# Shaping a nanobody against an Acinetobacter DUF1795 protein

A glutamate on a loop of the target, a DUF1795 domain-containing protein from Acinetobacter, meets all three binding loops (CDRs) of the starting nanobody. All structures here are predicted, and changes in binding reflect a model's assessment of each interface rather than a measurement.

Target: MKKYELEISYPHQEEDEAEQLGSLSAEEILSTFKSINWQQLRILQLQMQAAITTFTVTDSDTEQSIQITLNELAPSGQLEFRLESDIEVEAQHKILGLFSLKNKDYVSFRSLTMSQVQQYLMTFLNEDLDSLKTQYQSGHSVSPISAASKA

Starting nanobody: EVQLVESGGGLVQPGGSLRLSCAASGFTISSYSMSWVRQAPGKGLEWIGRISRSGTTDYNPSLKSLVTISRDNSKNTLYLQMNSLRAEDTATYYCARDTSGNSKVYLGALDYWGQGTTVTVSS

Computed backbone of the complex, before any changes:
């Protein structure tokens, strides 16, 4: 009976008008994600400058969260998603010697297809954070967080 | 295309005030939430606050009494007003475009960052 908090922001709404869907089960979260007409939202985002769709799921017990966003789409018309989170992973700087510092980093994925983002959502809802961390670490070279930004 | 350029940093005495600017190009600043973040020498990133598309501000509780975020949509420019500066406020200050949802700021959701402007508070 694991519960999650769901918040959804749509492109046609003011930012402070995001829908709080309350405490939901994992099954209800996944059903809600699948019920969204993402292709219609893609069209709305193309029509509205800088509009962003967000789908935010928070684990009520741990308070960890993921946020799925629908990217502004290239002319190809394909859906593309991003997943951001506050799920910490240990990052290492490429610094030689005994005085290396480990910085924190967070699980995130870019350029996800519908199938991929749904799989990662399911993985989070199954509480398999180790799998998410492993997928992030195996596919990503971690950079130190300093003056440089990822662009 | 998308660029953010901070300015207004420099040397300031303790107790002083400073206003930082962040000029945006390639997008309309009022169409996004915008955040300020800082990094003190040898420290991690510290989120300062944000201003939403509607103009609502939200601040890091530890900094709330010291800072005010505003924007001028006609100049496409974001501002950070800092008051009663202390030595520990010495840092590089960044503005960033924020794609986080309403309830939480995710540093990974800051998709474009400026180069930063350095503020030094001399003791």
């Amino acid at each position: 009976m694991k519960k999650y908090e769901l918040e959804i922001s749509y492109p046609h709404q003011e930012e402070d008008e995001a829908e709080q869907l309350g405490s939901l089960s994992a099954e209800e979260i996944l059903s809600t994600f699948k019920s969204i007409n993402w292709q219609q939202l893609r069209i709305l985002q193309l029509q509205m400058q800088a509009a962003i769709t967000t789908f935010t799921v928070t684990d009520s017990d741990t308070e960890q969260s993921i946020q799925i966003t629908l990217n502004e789409l290239a002319p190809s018309g394909q859906l593309e998603f991003r997943l951001e989170s506050d799920i910490e992973v240990e990052a290492q700087h490429k610094i030689l010697g005994l005085f290396s510092l480990k910085n924190k980093d967070y699980v995130s994925f870019r350029s996800l297809t519908m199938s991929q983002v749904q799989q990662y959502l399911m993985t989070f809802l199954n509480e398999d954070l180790d799998s998410l961390k492993t997928q992030y670490q195996s596919g990503h070279s971690v950079s130190p967080i300093s003056a440089a930004s990822k662009a | 295309e998308v660029q953010l350029v901070e300015s207004g940093g420099g040397l300031v005495q303790p107790g002083g005030s400073l206003r930082l600017s962040c000029a945006a190009s390639g997008f309309t600043i009022s169409s996004y939430s915008m955040s300020w973040v800082r990094q003190a020498p040898g420290k991690g990133l510290e989120w300062i606050g944000r201003i939403s598309r509607s103009g609502t501000t939200d601040y890091n509780p530890s900094l709330k009494s010291l800072v005010t975020i505003s924007r001028d949509n006609s100049k496409n420019t974001l501002y950070l007003q800092m008051n009663s500066l202390r030595a520990e406020d010495t840092a590089t200050y960044y503005c960033a475009r924020d794609t986080s949802g309403n309830s939480k700021v995710y540093l990974g959701a800051l998709d474009y960052w400026g180069q930063g402007t350095t503020v030094t508070v001399s003791s």

With each chain numbered sequentially, that glutamate is Glu15, contacted by binder Ser33, Arg53 and Asn102. CDR3 also lies against the target's strands, around Gln67 and Glu84.

## 1. Ser52 to His

What does Ser52 to His do in the binder's CDR2?

Computed binding stays about level, so the starting design is kept. Histidine packs against target Glu15, which serine only grazes, while binder Trp113 loses contact with target Ser149.

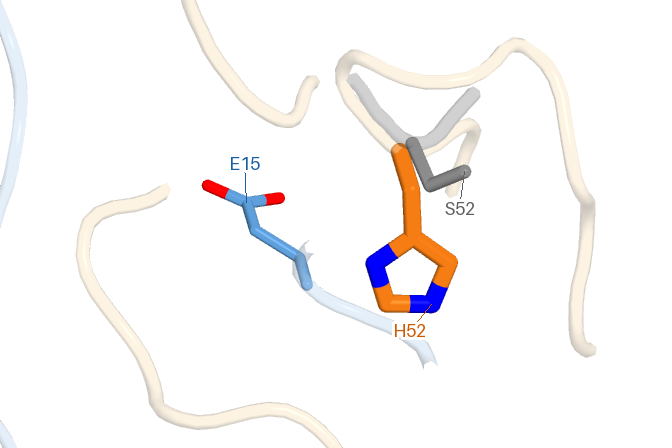
Ser52 to His beside Glu15, with the old side chain gray, the new one orange and target residues blue. These views use one predicted model apiece and draw its polar contacts as dashes; the text follows the consensus of the predictions, so the two can differ.

## 2. Ser100 to Gln, Tyr106 to Thr

How does the binder fare with Ser100 to Gln and Tyr106 to Thr in CDR3?

Computed binding goes down sharply, and the candidate cannot be placed reliably. Ser100 only brushes target Gln67, but the tyrosine hydrogen-bonds to target Ser65 and rests on Gln67, Glu84 and Ser85. Threonine probably cannot cover that surface, though either mutation could be responsible.

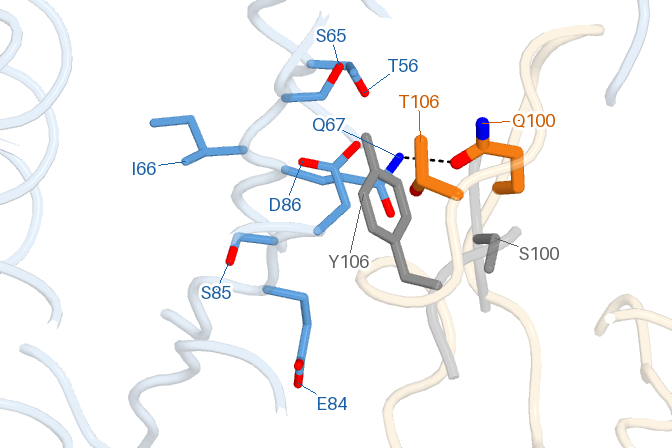
Tyr106 to Thr and Ser100 to Gln near target Ser65, Gln67 and Glu84.

## 3. Ser31 to Ala

Does Ser31 to Ala in the binder's CDR1 matter?

Computed binding hardly moves, and the mutation is not kept. Both residues just skim target Ala50, suggesting that the hydroxyl contributes little.

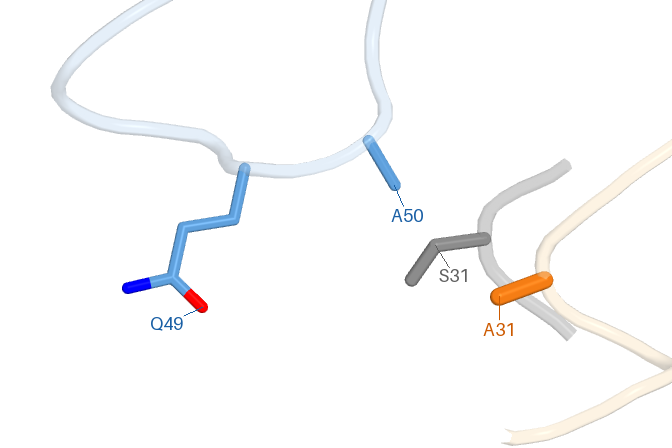
Ser31 to Ala near target Gln49 and Ala50.

## 4. Ser52 to His, Thr99 to Leu

What if binder Ser52 to His comes with Thr99 to Leu in CDR3?

Computed binding goes up, making this the best design so far. His52 again lies against target Glu15, and binder Ser103 gains a hydrogen bond to target Glu7. Leucine trades threonine's packing on target Ile52 for light contact with Ile52, Gln67 and Arg82. Since His52 alone changes little, leucine probably makes the difference, although its own contacts do not show why.

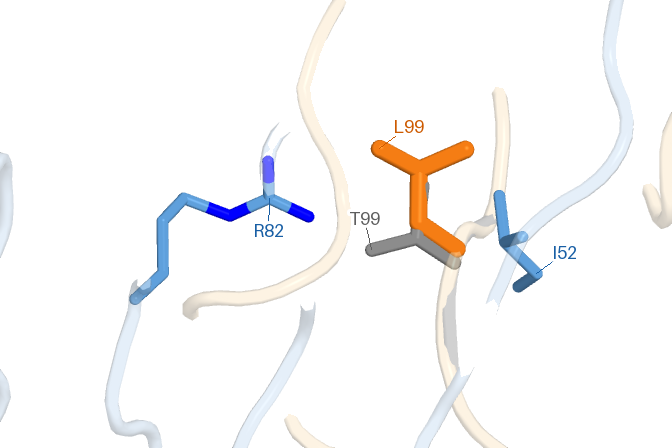
Thr99 to Leu near target Ile52 and Arg82.

## 5. Arg53 to Lys, Ser103 to Thr

What follows from binder Arg53 to Lys and Ser103 to Thr?

Computed binding is about the same, and neither mutation is retained. In a shifted pose, lysine lacks arginine's salt bridge and backbone hydrogen bond to target Glu15. Threonine, which shares serine's hydroxyl, still bonds to target Glu7 but loses the backbone bond. These losses do not explain the level result.

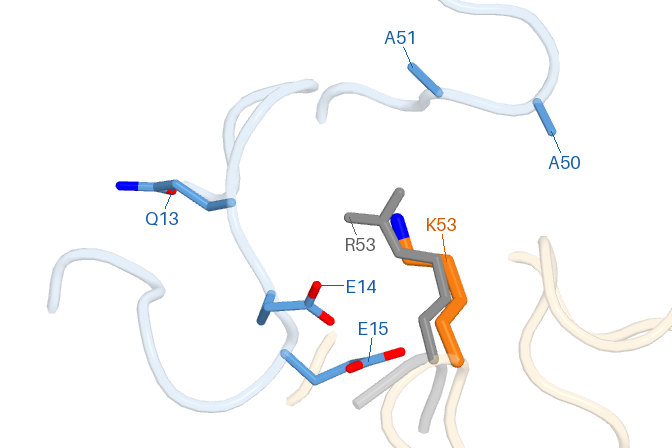
Arg53 to Lys near target Gln13, Glu14 and Glu15.

## 6. Ser100 to Met

How does the binder respond to Ser100 to Met?

Computed binding goes far down, leaving no dependable pose. Serine makes only glancing contact with target Ile52 and Gln67, so its value may lie in being small or in supporting the loop's shape.

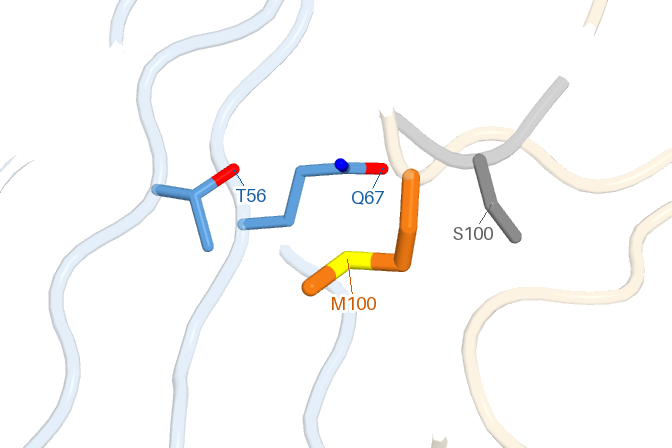
Ser100 to Met near target Thr56 and Gln67.

## 7. Asn102 to Tyr, Ser103 to His

What do Asn102 to Tyr and Ser103 to His do in CDR3?

They leave computed binding roughly unchanged and are set aside. As the pose shifts, tyrosine packs against target Glu15 and Asp16 but gives up asparagine's hydrogen bond to the Glu15 backbone. Histidine bonds to and packs against target Glu7, without serine's backbone bond. Added packing may offset the lost bonds.

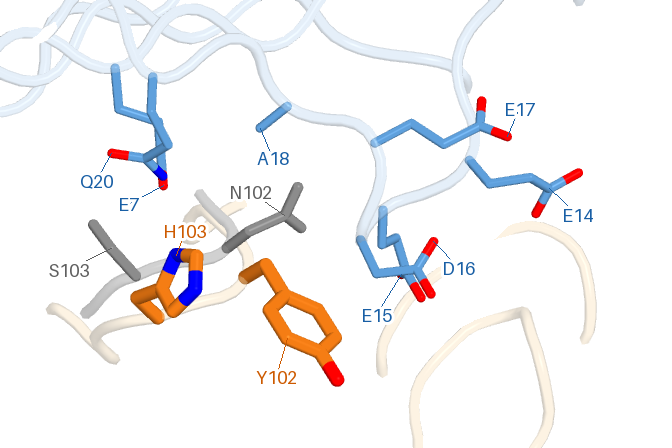
Asn102 to Tyr and Ser103 to His near target Glu7, Glu15 and Asp16.

## 8. Gly108 to Ala

What is the effect of Gly108 to Ala in CDR3?

Computed binding goes up, and this candidate becomes the best design so far. Glycine scarcely reaches target Glu84 and Arg110, whereas alanine packs against Glu84. Binder Thr56 gains a hydrogen bond to target Glu15 as Arg53 loses its backbone bond there. Binder Leu99 now packs against target Ile52 and bonds through its backbone to Gln67. The added methyl may seat the loop better in this pose.

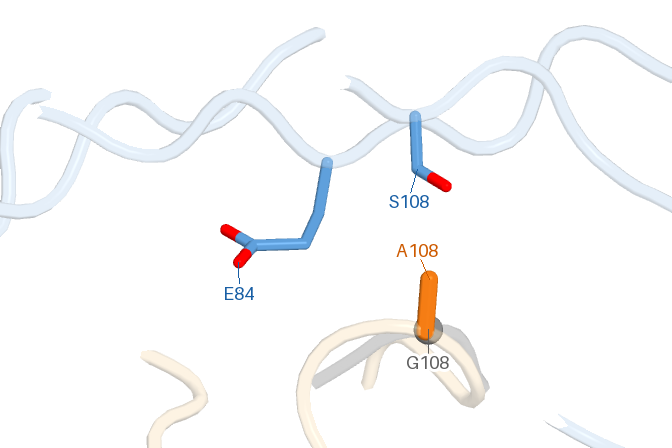
Gly108 to Ala near target Glu84 and Ser108.

## 9. Thr56 to Gly, Gly101 to Glu

Where do binder Thr56 to Gly and Gly101 to Glu lead?

They send computed binding steeply down. Removing threonine's hydroxyl removes its bond to target Glu15. Glu101 keeps the backbone bond to target Gln67 and presses against Ile52 and Thr54, and the pose shifts. Extra negative charge may suit this acidic site poorly, but the two effects cannot be separated.

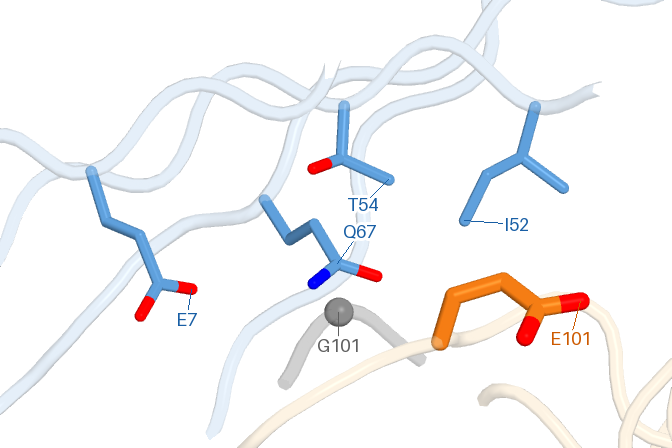
Gly101 to Glu near target Glu7, Ile52, Thr54 and Gln67.

## 10. Arg53 to Leu, Leu99 to Val, Ser100 to Ile

What happens with binder Arg53 to Leu, Leu99 to Val and Ser100 to Ile?

Computed binding goes down a long way, and no reliable pose emerges. Leucine cannot replace arginine's hydrogen bonds to the backbone of target Pro11 and Gln13. Valine may fall short of target Ile52, and isoleucine adds bulk near Gln67. Any of these could contribute.

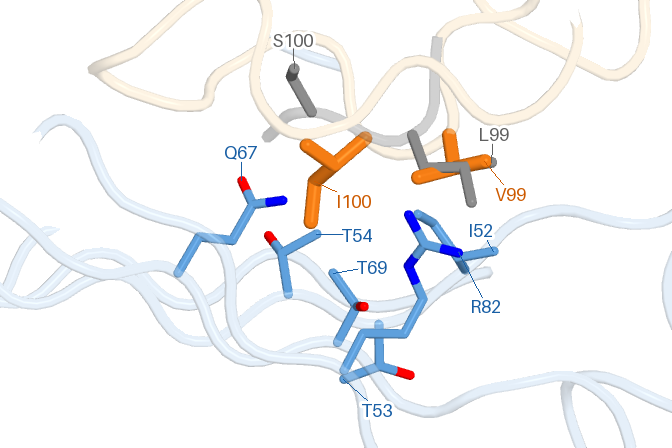
Leu99 to Val and Ser100 to Ile, laid onto the earlier design's pose, near target Ile52, Gln67 and Arg82.

## 11. Arg53 to Ala, Leu99 to Phe

How do binder Arg53 to Ala and Leu99 to Phe work together?

The pair takes computed binding far down, with the pose left uncertain. Alanine lacks the side chain that bonds to target Pro11 and Gln13, and a rigid ring may not fit where leucine meets target Ile52. Neither mutation is tested alone.

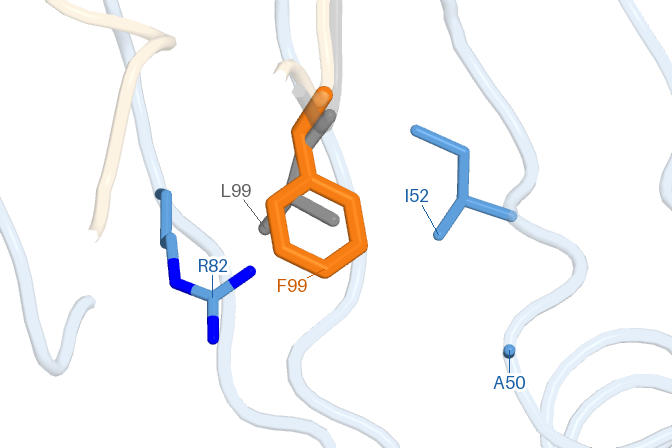
Leu99 to Phe near target Ala50, Ile52 and Arg82.

## 12. Ser100 to Asp, Tyr106 to Phe, Ala109 to Leu

What comes of Ser100 to Asp, Tyr106 to Phe and Ala109 to Leu in CDR3?

Computed binding goes down heavily, and the candidate has no trustworthy placement. Phenylalanine lacks the hydroxyl that bonds to target Ser65, leucine may crowd alanine's spot against target Glu84, and aspartate brings charge near Gln67. The blame cannot be apportioned.

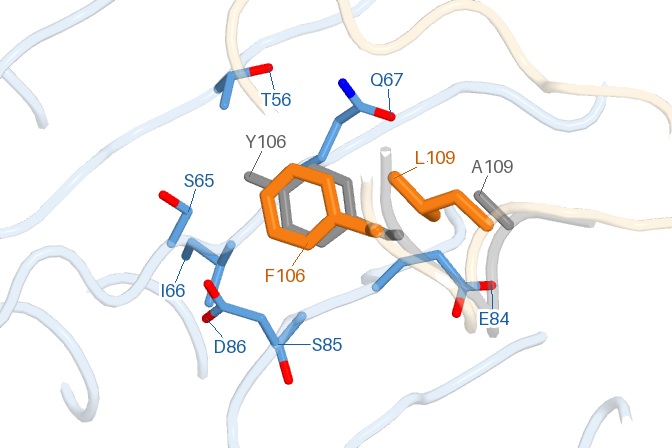
Tyr106 to Phe and Ala109 to Leu near target Ser65, Gln67 and Glu84.

## 13. Ser100 to Val

Does binder Ser100 to Val change the picture?

Computed binding goes down sharply, without a convincing pose. Serine's faint contact with target Gln67 does not explain this. Because valine and methionine each fare badly alone, the position seems to need serine's small size, its hydroxyl, or both.

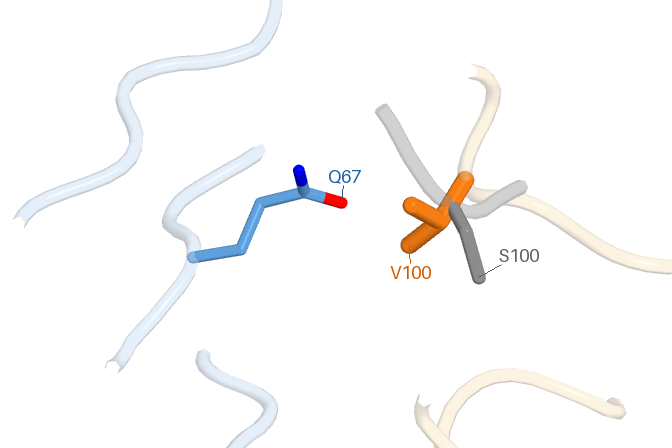
Ser100 to Val near target Gln67.

## 14. Tyr32 to Phe, Tyr106 to Asn

What do binder Tyr32 to Phe and Tyr106 to Asn yield?

Computed binding ends far down, and the complex cannot be modelled with confidence. Phenylalanine preserves the ring that lies against target Ala50, while asparagine removes the one spanning target Ser65, Gln67, Glu84 and Ser85. The latter is the likelier cause, though it is not isolated.

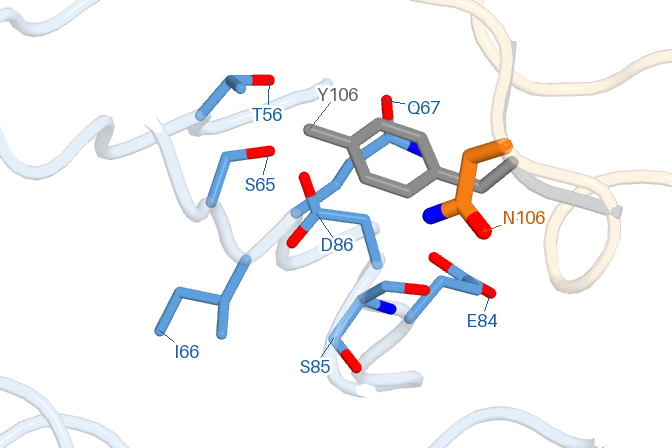
Tyr106 to Asn, laid onto the earlier design's pose, near target Ser65, Gln67 and Glu84.

## 15. Ser33 to Gly, Asn102 to Gly, Ala108 to Gly

How does the binder fare with Ser33 to Gly, Asn102 to Gly and Ala108 to Gly?

Computed binding goes up sharply, giving a new best design so far. Position 33 has no steady target contact before or after. Gly102 gives up asparagine's bonds to target Glu7 and Glu15, while Gly108 swaps packing on target Glu84 for a backbone bond to Arg110.

The pose shifts: binder Arg53 now meets target Ile52 and forms a salt bridge with Glu72, and binder Ser54 replaces Tyr32 against target Ala50. Glycine's flexibility may permit this arrangement, in which alanine's methyl seems dispensable, but no single mutation can take the credit.

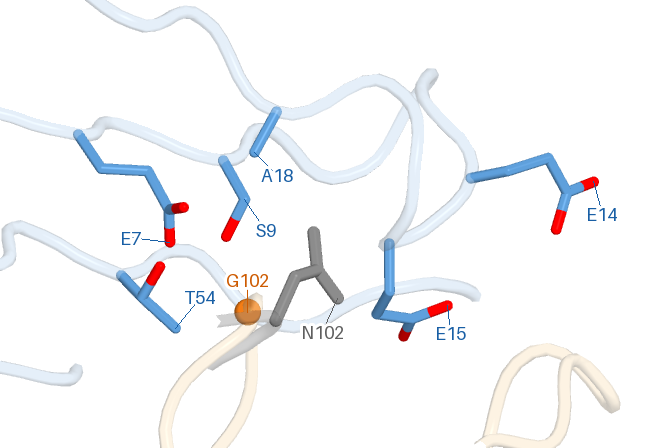
Asn102 to Gly near target Glu7, Ser9, Glu15 and Thr54.

## 16. His52 to Thr, Tyr106 to Phe, Ala109 to Phe

What results from binder His52 to Thr, Tyr106 to Phe and Ala109 to Phe?

Computed binding goes down steeply. Thr52 still lies against target Glu15, Phe106 keeps broad packing but loses the bond to target Ser65, and Phe109 reaches beyond target Glu84 to Gln67, Thr69 and Arg82. The pose shifts, breaking binder Arg53's salt bridge with target Glu72 and binder Ser54's bond to target Glu15. Added packing apparently cannot repay these polar losses.

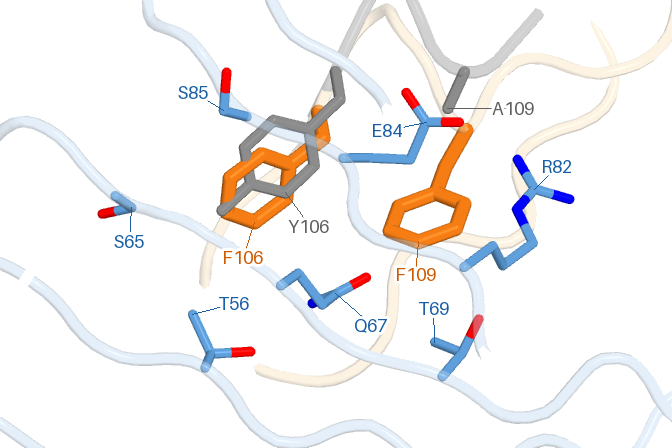
Tyr106 to Phe and Ala109 to Phe near target Ser65, Gln67, Arg82 and Glu84.

## What this target wants

Candidate 15 is the best overall, with a confidently predicted interface and computed binding far above the start. Its net mutations are Ser33 to Gly, Ser52 to His, Thr99 to Leu and Asn102 to Gly.

Final nanobody: EVQLVESGGGLVQPGGSLRLSCAASGFTISSYGMSWVRQAPGKGLEWIGRIHRSGTTDYNPSLKSLVTISRDNSKNTLYLQMNSLRAEDTATYYCARDLSGGSKVYLGALDYWGQGTTVTVSS

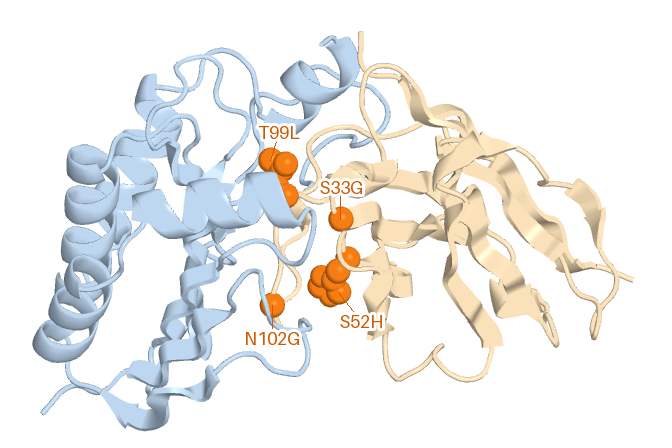
The final complex, with the target pale blue, the binder pale orange and side chains that differ from the start as orange spheres.

The predictions favor a CDR3 with tyrosine at 106, its ring across target Gln67, Glu84 and Ser85 and its hydroxyl at Ser65, and leucine at 99 against target Arg82 and Arg110. Small residues complete the loop: Gly101, Ser103 and Gly108 hydrogen-bond to target Gln67, Glu7 and Arg110 respectively, and Ala109 rests on Glu84. Glycines at binder positions 33, 102 and 108 are favored as a set.

In CDR2, the favored pose pairs Arg53 with target Glu72 and sets the polar His52, Ser54 and Thr56 against the target's Glu14–Glu15 loop.

The clearest thing to avoid is replacing binder Ser100 with something larger. Computed binding also goes far down in candidates that replace binder Tyr106, make position 53 nonpolar, enlarge 109 or put glutamate at 101, although these warnings rest only on combined mutations.